Side-chain changes in a nanobody against a bacterial ABM domain-containing protein

The site on this bacterial ABM domain-containing protein posed a mixed chemical problem. Its helices, strands and loops placed aliphatic and aromatic side chains beside charged groups, hydroxyls and exposed backbone. A binder had to cover the nonpolar surface while offering partners to any polar groups that it took out of water.

Target sequence: MIARMWRGIATQERANEYVKHLQHSVFPELRQIDGFKGVYLLRRNSSEDIEFLVLTLWESMDAIRKFAGENPEVAVVAPTARALFREYDAEVKHFEIVLNL

Starting nanobody (VHH): QVQLQESGGGLVQAGGSLRLSCAAAGRTLSTYNMGWFRQAPGKEREFVGTMLRSTGYIYYADSVKGRFIISRDNAKNTVYLQMNSLKPEDTAVYYCAAYKELSPGVIRKIYWGQGTQVTVSS

Predicted structure:
Amino acid sequence: MIARMWRGIATQERANEYVKHLQHSVFPELRQIDGFKGVYLLRRNSSEDIEFLVLTLWESMDAIRKFAGENPEVAVVAPTARALFREYDAEVKHFEIVLNL
Amino acid sequence: QVQLQESGGGLVQAGGSLRLSCAAAGRTLSTYNMGWFRQAPGKEREFVGTMLRSTGYIYYADSVKGRFIISRDNAKNTVYLQMNSLKPEDTAVYYCAAYKELSPGVIRKIYWGQGTQVTVSS
């Protein structure tokens, strides 16, 4: 099982909009993709900004390549993320899940 | 694949209005999130606004919020950018974009149109 990780920094004002965007416009379709196993949307507060870590869980890299293409580590940043984040990762990282307790 | 073509650009006086159109061939635009971007000479391509396919919700860049309006006509397979209260700093090549966001924040690619020039004179 694979974890797919991407991180962005939203302003305090925009942080709740990002959560609503994912709930209403992304997660309903994401959940229907073959090989999808789950998502954790993690948030960390700082004095000025909110850091989001998006962690999606997948059966395999083959499942990821079907929607992300041949270079799944390349971050083509969505216009919605450009609207809501002031800073975000240039790459997507993938990790093999070796233990799940 | 989706092929996009913008139209409606031109020369307009400051304070004026202009409507851009983005028509698609091949795929139906209703299955895509649609966006507008612009690029002024010597600058990076910047986000203008995007309309989400599932909810119809629209995000605008702060610089155009309240002046620009994105709309869609599914029967004509066309997306519009109504630009009101135009300023000289709105001068740019305007690009239509189509994309799907199947994973949060990071997408496979953006399909770009060819661009249409908008020039706002004082």

All structures and binding outcomes here came from computational prediction, and none was measured at the bench. Residues are numbered sequentially along each chain, not by an antibody scheme. Every change was made in the binder, on the running best of the time.

1. Following p.Pro104Phe and p.Ile110Gly in CDR3, the complex was predicted to be far less stable than with the starting design. Binder Pro104 had rested against target Leu22, Val26, Leu30 and Val54, and binder Ile110 against target Pro79. The variant could not be placed reliably on the target. Losing proline's rigidity, adding a bulky ring or removing the isoleucine side chain could each have been responsible. The starting design remained the running best.

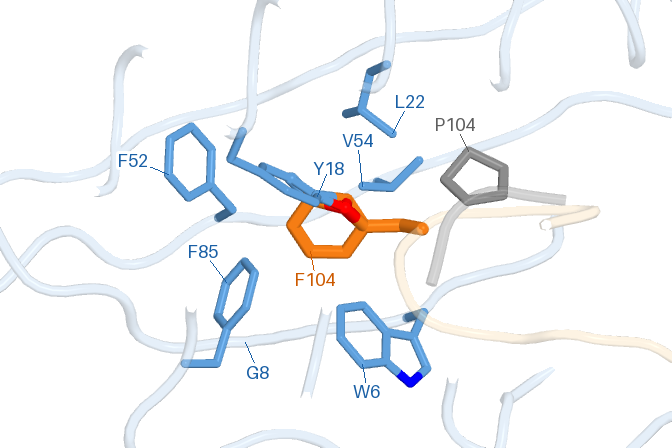
The p.Pro104Phe change, with the old side chain in gray, the new one in orange and target residues, including Trp6, Tyr18, Leu22 and Val54, in blue. These views use one predicted model apiece and draw its polar contacts as dashes; the text counts only contacts that most of the models share.

2. The modelled interface after p.Tyr59Trp in CDR2 was plausibly more stable. Tyrosine had touched target Thr80 and Leu84; tryptophan kept these and also reached target His21 and Ala83. The larger indole probably spanned this helical surface more completely. Elsewhere, binder Tyr99 gained contact with target Thr80, while binder Thr55 left target His24. The variant became the running best.

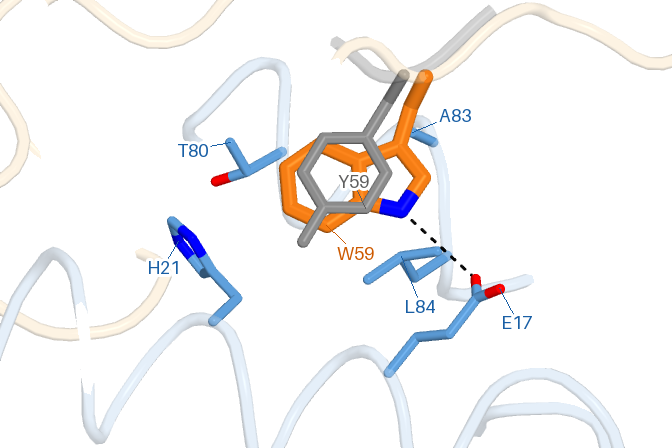
The p.Tyr59Trp change with target Glu17, His21, Thr80, Ala83 and Leu84.

3. One would expect the p.Trp59Asn variant, compared with the running best, to bind the target far more weakly. Asparagine made a hydrogen bond to the backbone of target Ala83 but gave up the indole's packing against target His21, Thr80, Ala83 and Leu84. A small amide apparently could not replace a broad aromatic face, so binder Trp59 was kept.

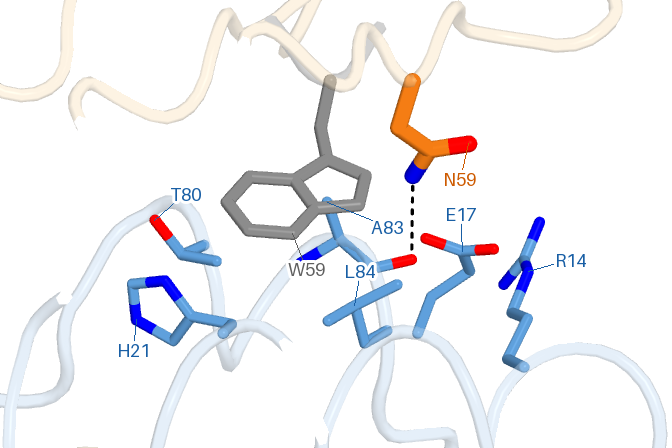
The p.Trp59Asn change with target residues including His21, Thr80, Ala83 and Leu84.

4. Following p.Ser54Asp in CDR2, the computed complex was more stable. The serine had hydrogen-bonded to target Ser25 in the starting design but had no consistent partner in the running best. Aspartate restored that bond and packed against the same residue, perhaps because a carboxylate reaches farther and accepts hydrogen bonds well. Binder Arg108 also exchanged contact with target Gly69 for a hydrogen bond to the backbone of target Lys66. The change was carried forward.

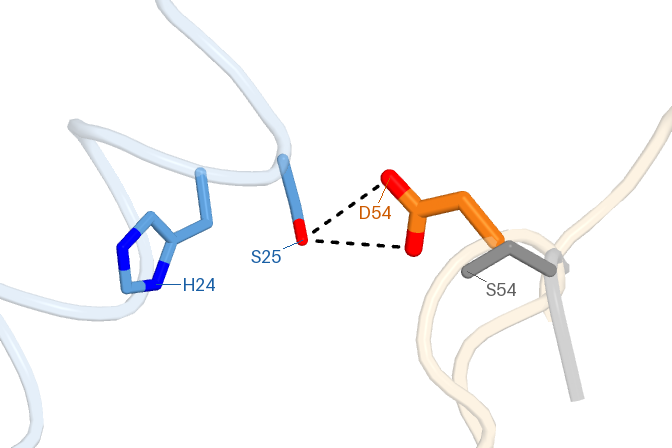
The p.Ser54Asp change with target His24 and Ser25.

5. The predicted interface after p.Glu101His in CDR3 was far less stable. Glutamate had hydrogen-bonded to target His21 and Thr80 while lying against target His21, Val26 and Ala78. No dependable bound structure emerged for the variant. A mostly neutral imidazole was probably a poor substitute for the carboxylate linking those polar side chains, and the glutamate stayed.

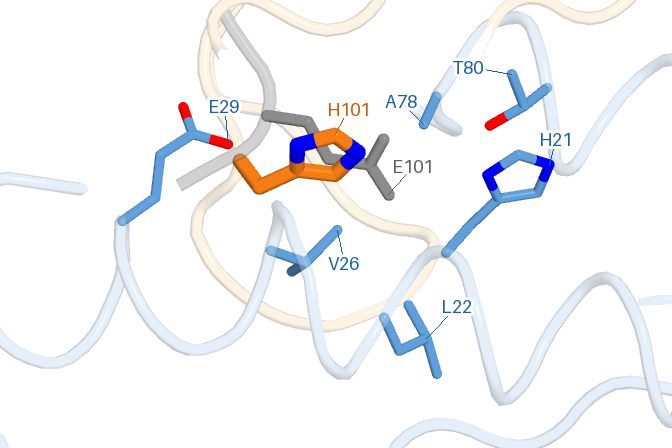
The p.Glu101His change with target residues including His21, Val26, Ala78 and Thr80.

6. With p.Ser103Arg and p.Arg108Asn in CDR3, one would expect much weaker binding than from the running best. Binder Ser103 had sat against target Phe67, and binder Arg108 had bonded to the backbone of target Lys66. The variant's position on the target was uncertain. Arginine may have been too large for the first site, or asparagine too short for the second. Neither change was kept.

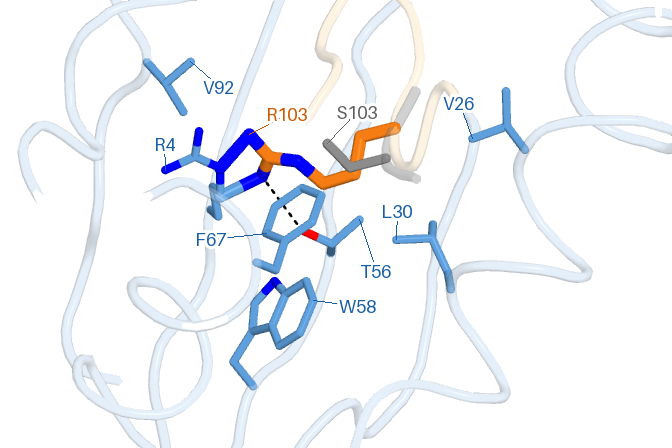
The p.Ser103Arg change with target residues including Val26, Leu30, Thr56 and Phe67.

7. Following p.Asp54Asn in CDR2 and p.Gly105Asn in CDR3, the modelled complex was far less stable. Binder Asn54 only grazed target His24 and Ser25. The backbone of binder Gly105 had hydrogen-bonded to target Tyr18 and the backbone of target Ala78; Asn105 instead bonded to target Arg4 and the backbone of target Val76, and lay against target Trp6, Ala75 and Val92. This suggested that CDR3 had slipped out of register, although the cost could not be assigned to either change alone. Both were dropped.

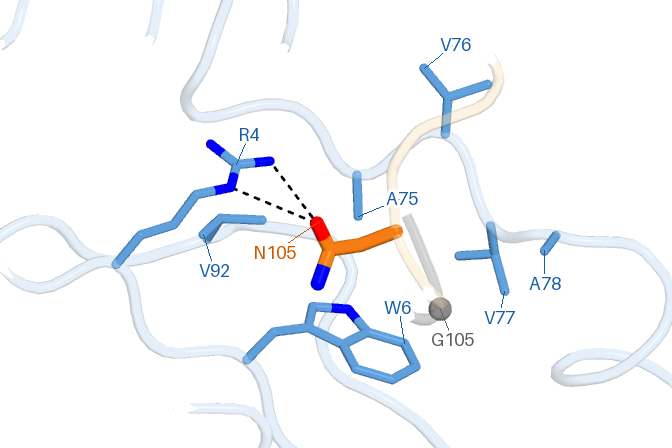
The p.Gly105Asn change with target residues including Arg4, Trp6, Val76 and Ala78.

8. The computed interface after p.Glu101Asp was plausibly less stable. Aspartate preserved the hydrogen bonds to target His21 and Thr80 and the contact with target Val26, but no longer packed against target His21 or Ala78. The bonds from binder Asp54 to target Ser25 and from binder Gly105 to target Tyr18 also disappeared. Since the charge was unchanged, glutamate's extra methylene seemed to matter for packing and spacing. The running best stood.

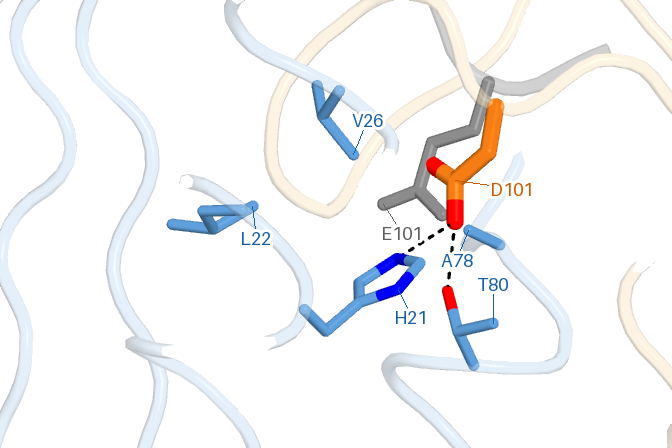
The p.Glu101Asp change with target His21, Leu22, Val26, Ala78 and Thr80.

9. One would expect the p.Thr50Ile variant to bind far more weakly than the running best. At this CDR2 position, either side chain touched target Pro79, so the local contact did not explain the result. Despite some gains elsewhere, binder Phe47 in the framework lost target Pro79 and Arg82, and binder Asp54 lost its bond to target Ser25. The added bulk may have unsettled the neighbouring packing. Threonine was retained.

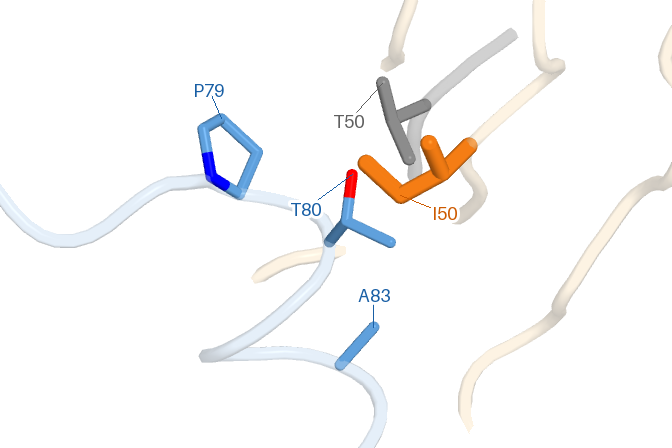
The p.Thr50Ile change with target Pro79, Thr80 and Ala83.

10. Following p.Arg53Ser in CDR2 and p.Leu102Arg in CDR3, the complex was predicted to be more stable. The salt bridge to target Glu29 passed from binder Arg53 to binder Arg102, and the new serine had no lasting contact. Arg102 also preserved leucine's packing against target Glu29 and extended to target Ile33. Arginine plausibly suited this spot by supplying both a charge and a long aliphatic stem, though neither change was tested alone. Both entered the running best.

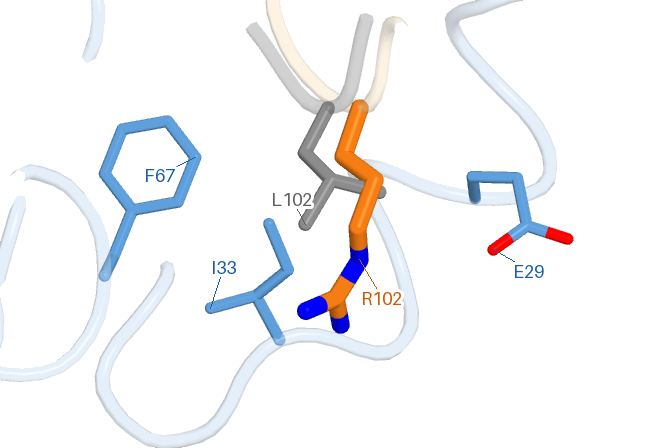
The p.Leu102Arg change with target Glu29, Ile33 and Phe67.

11. The modelled interface after p.Ser53Arg and p.Ile58Thr in CDR2 was plausibly as stable as before. Neither position engaged the target consistently, before or after. The restored arginine did not recover its salt bridge, perhaps because binder Arg102 already paired with target Glu29. The changes were not adopted.

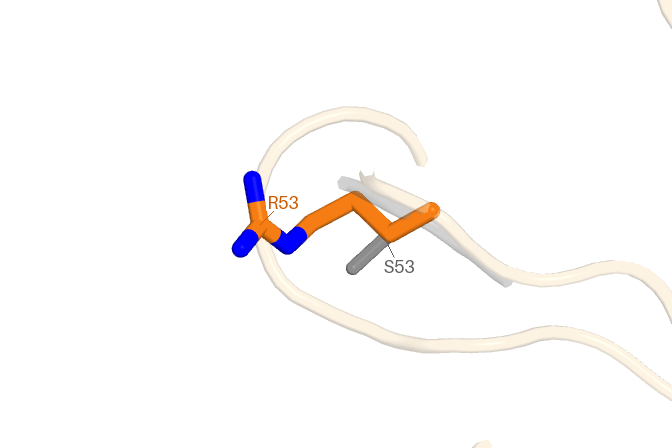
The p.Ser53Arg change, with no target residue near enough to be drawn.

12. With p.Thr50Lys and p.Arg102Asn, one would expect far weaker binding than from the running best. Binder Thr50 had touched target Pro79 and Thr80, while binder Arg102 had engaged target Glu29 and Ile33. The prediction gave no trustworthy arrangement of the new complex. Asparagine cannot form a salt bridge, and lysine may have put a long, charged chain where there was little room. The pair was discarded.

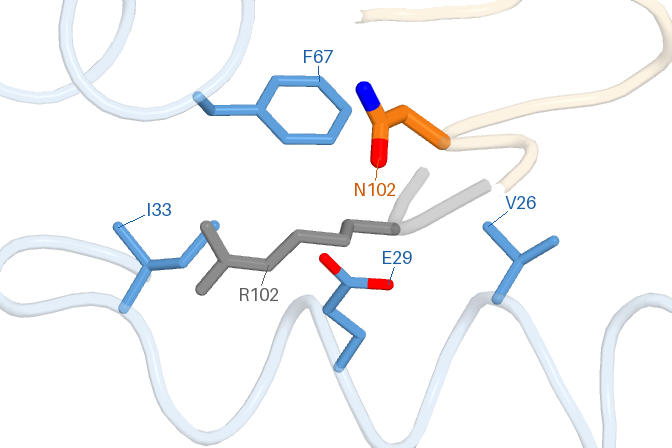
The p.Arg102Asn change with target Val26, Glu29, Ile33 and Phe67.

13. Following p.Asp54Asn in CDR2 and p.Tyr99Trp in CDR3, the computed complex was much less stable. Locally, little looked amiss: binder Asn54 hydrogen-bonded to target Ser25 and the backbone of target His24, while binder Trp99 stayed on target Pro79 and traded packing against target Thr80 for a hydrogen bond. However, binder Phe47 and Thr50 both lost target Pro79, and Phe47 also lost target Arg82. The indole may have displaced them, though removing the aspartate's charge could also have contributed. Neither change was carried forward.

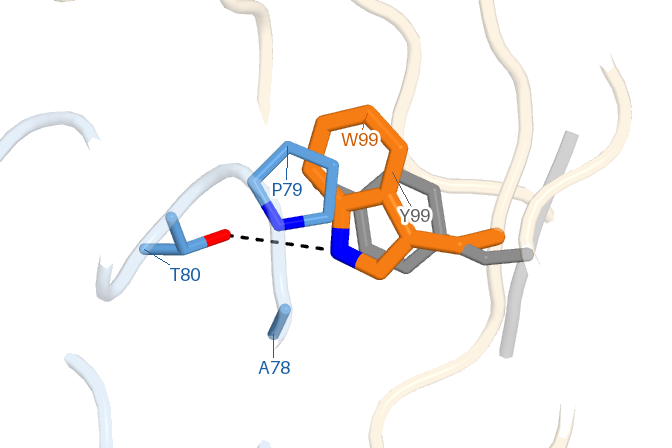
The p.Tyr99Trp change with target Ala78, Pro79 and Thr80.

14. The predicted interface after p.Ile58Thr alone was about as stable as before. Neither isoleucine nor threonine held a persistent contact with the target, which probably explained the tolerance, as in trial 11. The running best kept its isoleucine.

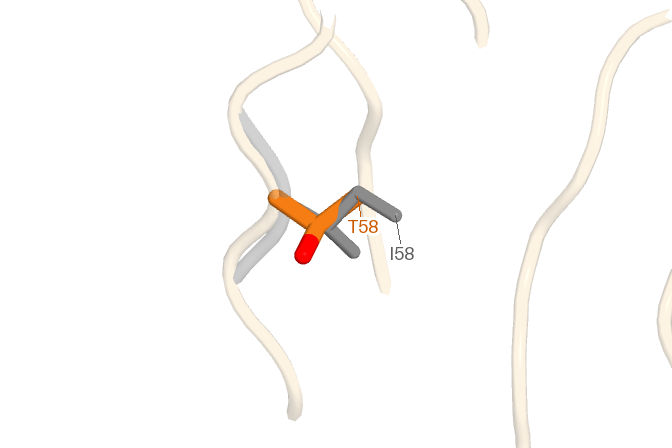
The p.Ile58Thr change, with no target residue close enough to appear.

15. One would expect the p.Leu52Phe variant to bind far more weakly than the running best. In CDR2, leucine had leaned on target His21, and phenylalanine added target Tyr18. Binder Asp54 also gained target His21 and His24, but binder Phe47 came away from target Pro79 and Arg82, and binder Thr50 from target Pro79. The larger ring may have shifted the nanobody, gaining local contact at the expense of that patch. Leucine was kept.

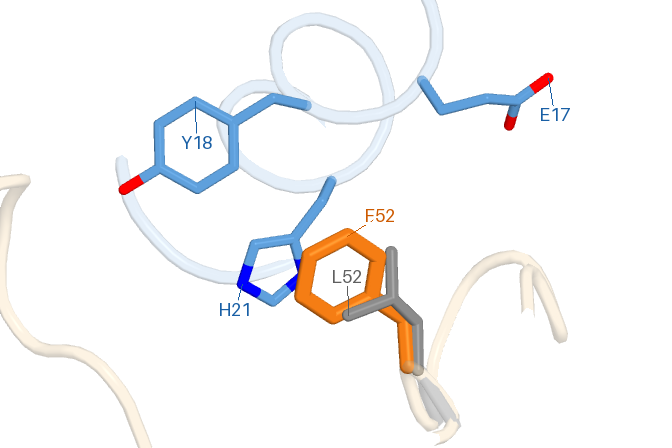
The p.Leu52Phe change, with the old binder laid onto the new pose, beside target Glu17, Tyr18 and His21.

16. Following p.Val106Tyr in CDR3, the modelled complex was far less stable. Valine had nestled among target Trp6, Ala75, Val76 and Val92. Tyrosine lay instead against target Phe67 and Ala68, hydrogen-bonding to the latter's backbone, while binder Thr50 lost target Pro79 and Thr80. The ring was presumably too large for the nonpolar recess that valine had filled. The running best was unchanged.

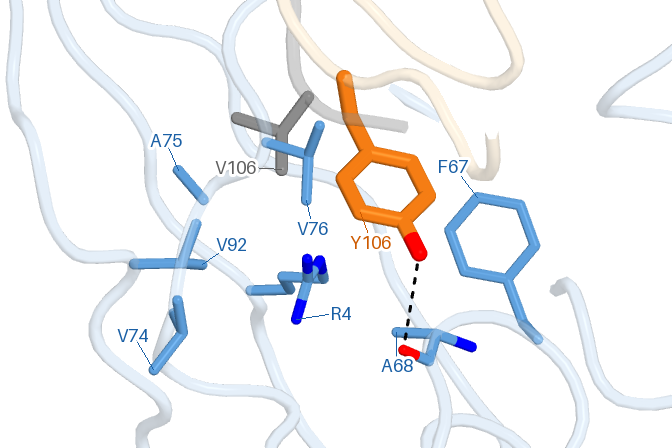
The p.Val106Tyr change with target residues including Phe67, Ala68, Ala75, Val76 and Val92.

17. The computed interface after p.Gly105Phe was far less stable. Phenylalanine kept the backbone pairing with target Ala78 and packed against target Trp6, Tyr18, Leu22, Leu41, Phe52, Val54, Ala81 and Phe85. Yet its backbone no longer bonded to target Tyr18, and binder Trp59 and Glu101 stopped packing against target His21. In keeping with trial 7, glycine's small size or backbone freedom may have mattered more than added packing. The change was not kept.

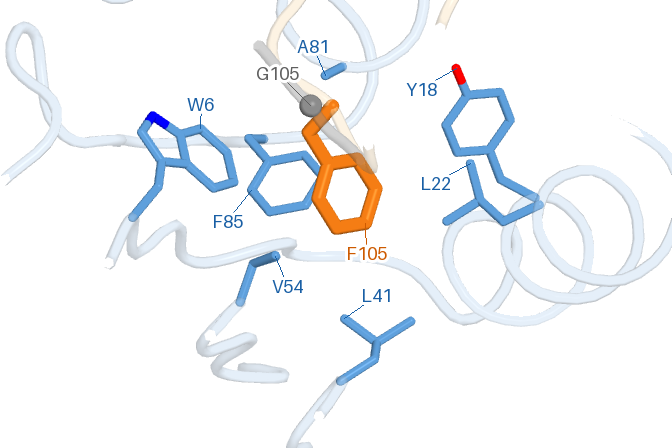
The p.Gly105Phe change with target residues including Trp6, Tyr18, Leu22 and Phe85.

The best design overall came from trial 10 and carried p.Arg53Ser, p.Ser54Asp, p.Tyr59Trp and p.Leu102Arg. Its interface was modelled with confidence, and it was predicted to bind far better than the starting design.

Final sequence: QVQLQESGGGLVQAGGSLRLSCAAAGRTLSTYNMGWFRQAPGKEREFVGTMLSDTGYIWYADSVKGRFIISRDNAKNTVYLQMNSLKPEDTAVYYCAAYKERSPGVIRKIYWGQGTQVTVSS

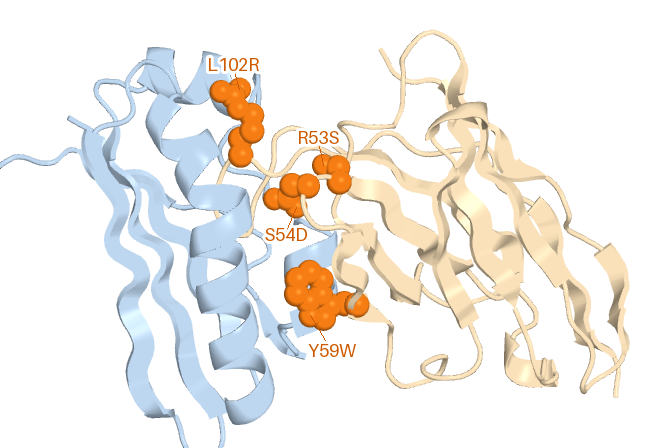
The whole final complex, with the target in pale blue, the binder in pale orange and the side chains that differ from the start as orange spheres.

For this target, the predictions favored a closely fitted CDR3. Binder position 101 was best served by glutamate, linking target His21 and Thr80; position 105 by glycine, bonding through its backbone to target Tyr18 and Ala78; and position 106 by a compact nonpolar valine. Binder Pro104 covered the aliphatic patch around target Val26, and binder Ile107 paired with the backbone of target Val76, although neither was tested alone. Arginine at binder position 102, introduced with serine at 53, was the favored partner for target Glu29.

In CDR2, the predictions favored a broad aromatic side chain at 59, aspartate at 54 beside target Ser25, and the moderate sizes of threonine at 50 and leucine at 52. Binder position 58 tolerated threonine, and 53 mattered little once Arg102 was present. They disfavored shortening the acid at binder position 101, placing a small polar group at 59, and adding bulk at 50, 52, 105 or 106. New contacts repeatedly failed to compensate in variants where binder Phe47 or Thr50 lost its packing around target Pro79, Thr80 and Arg82.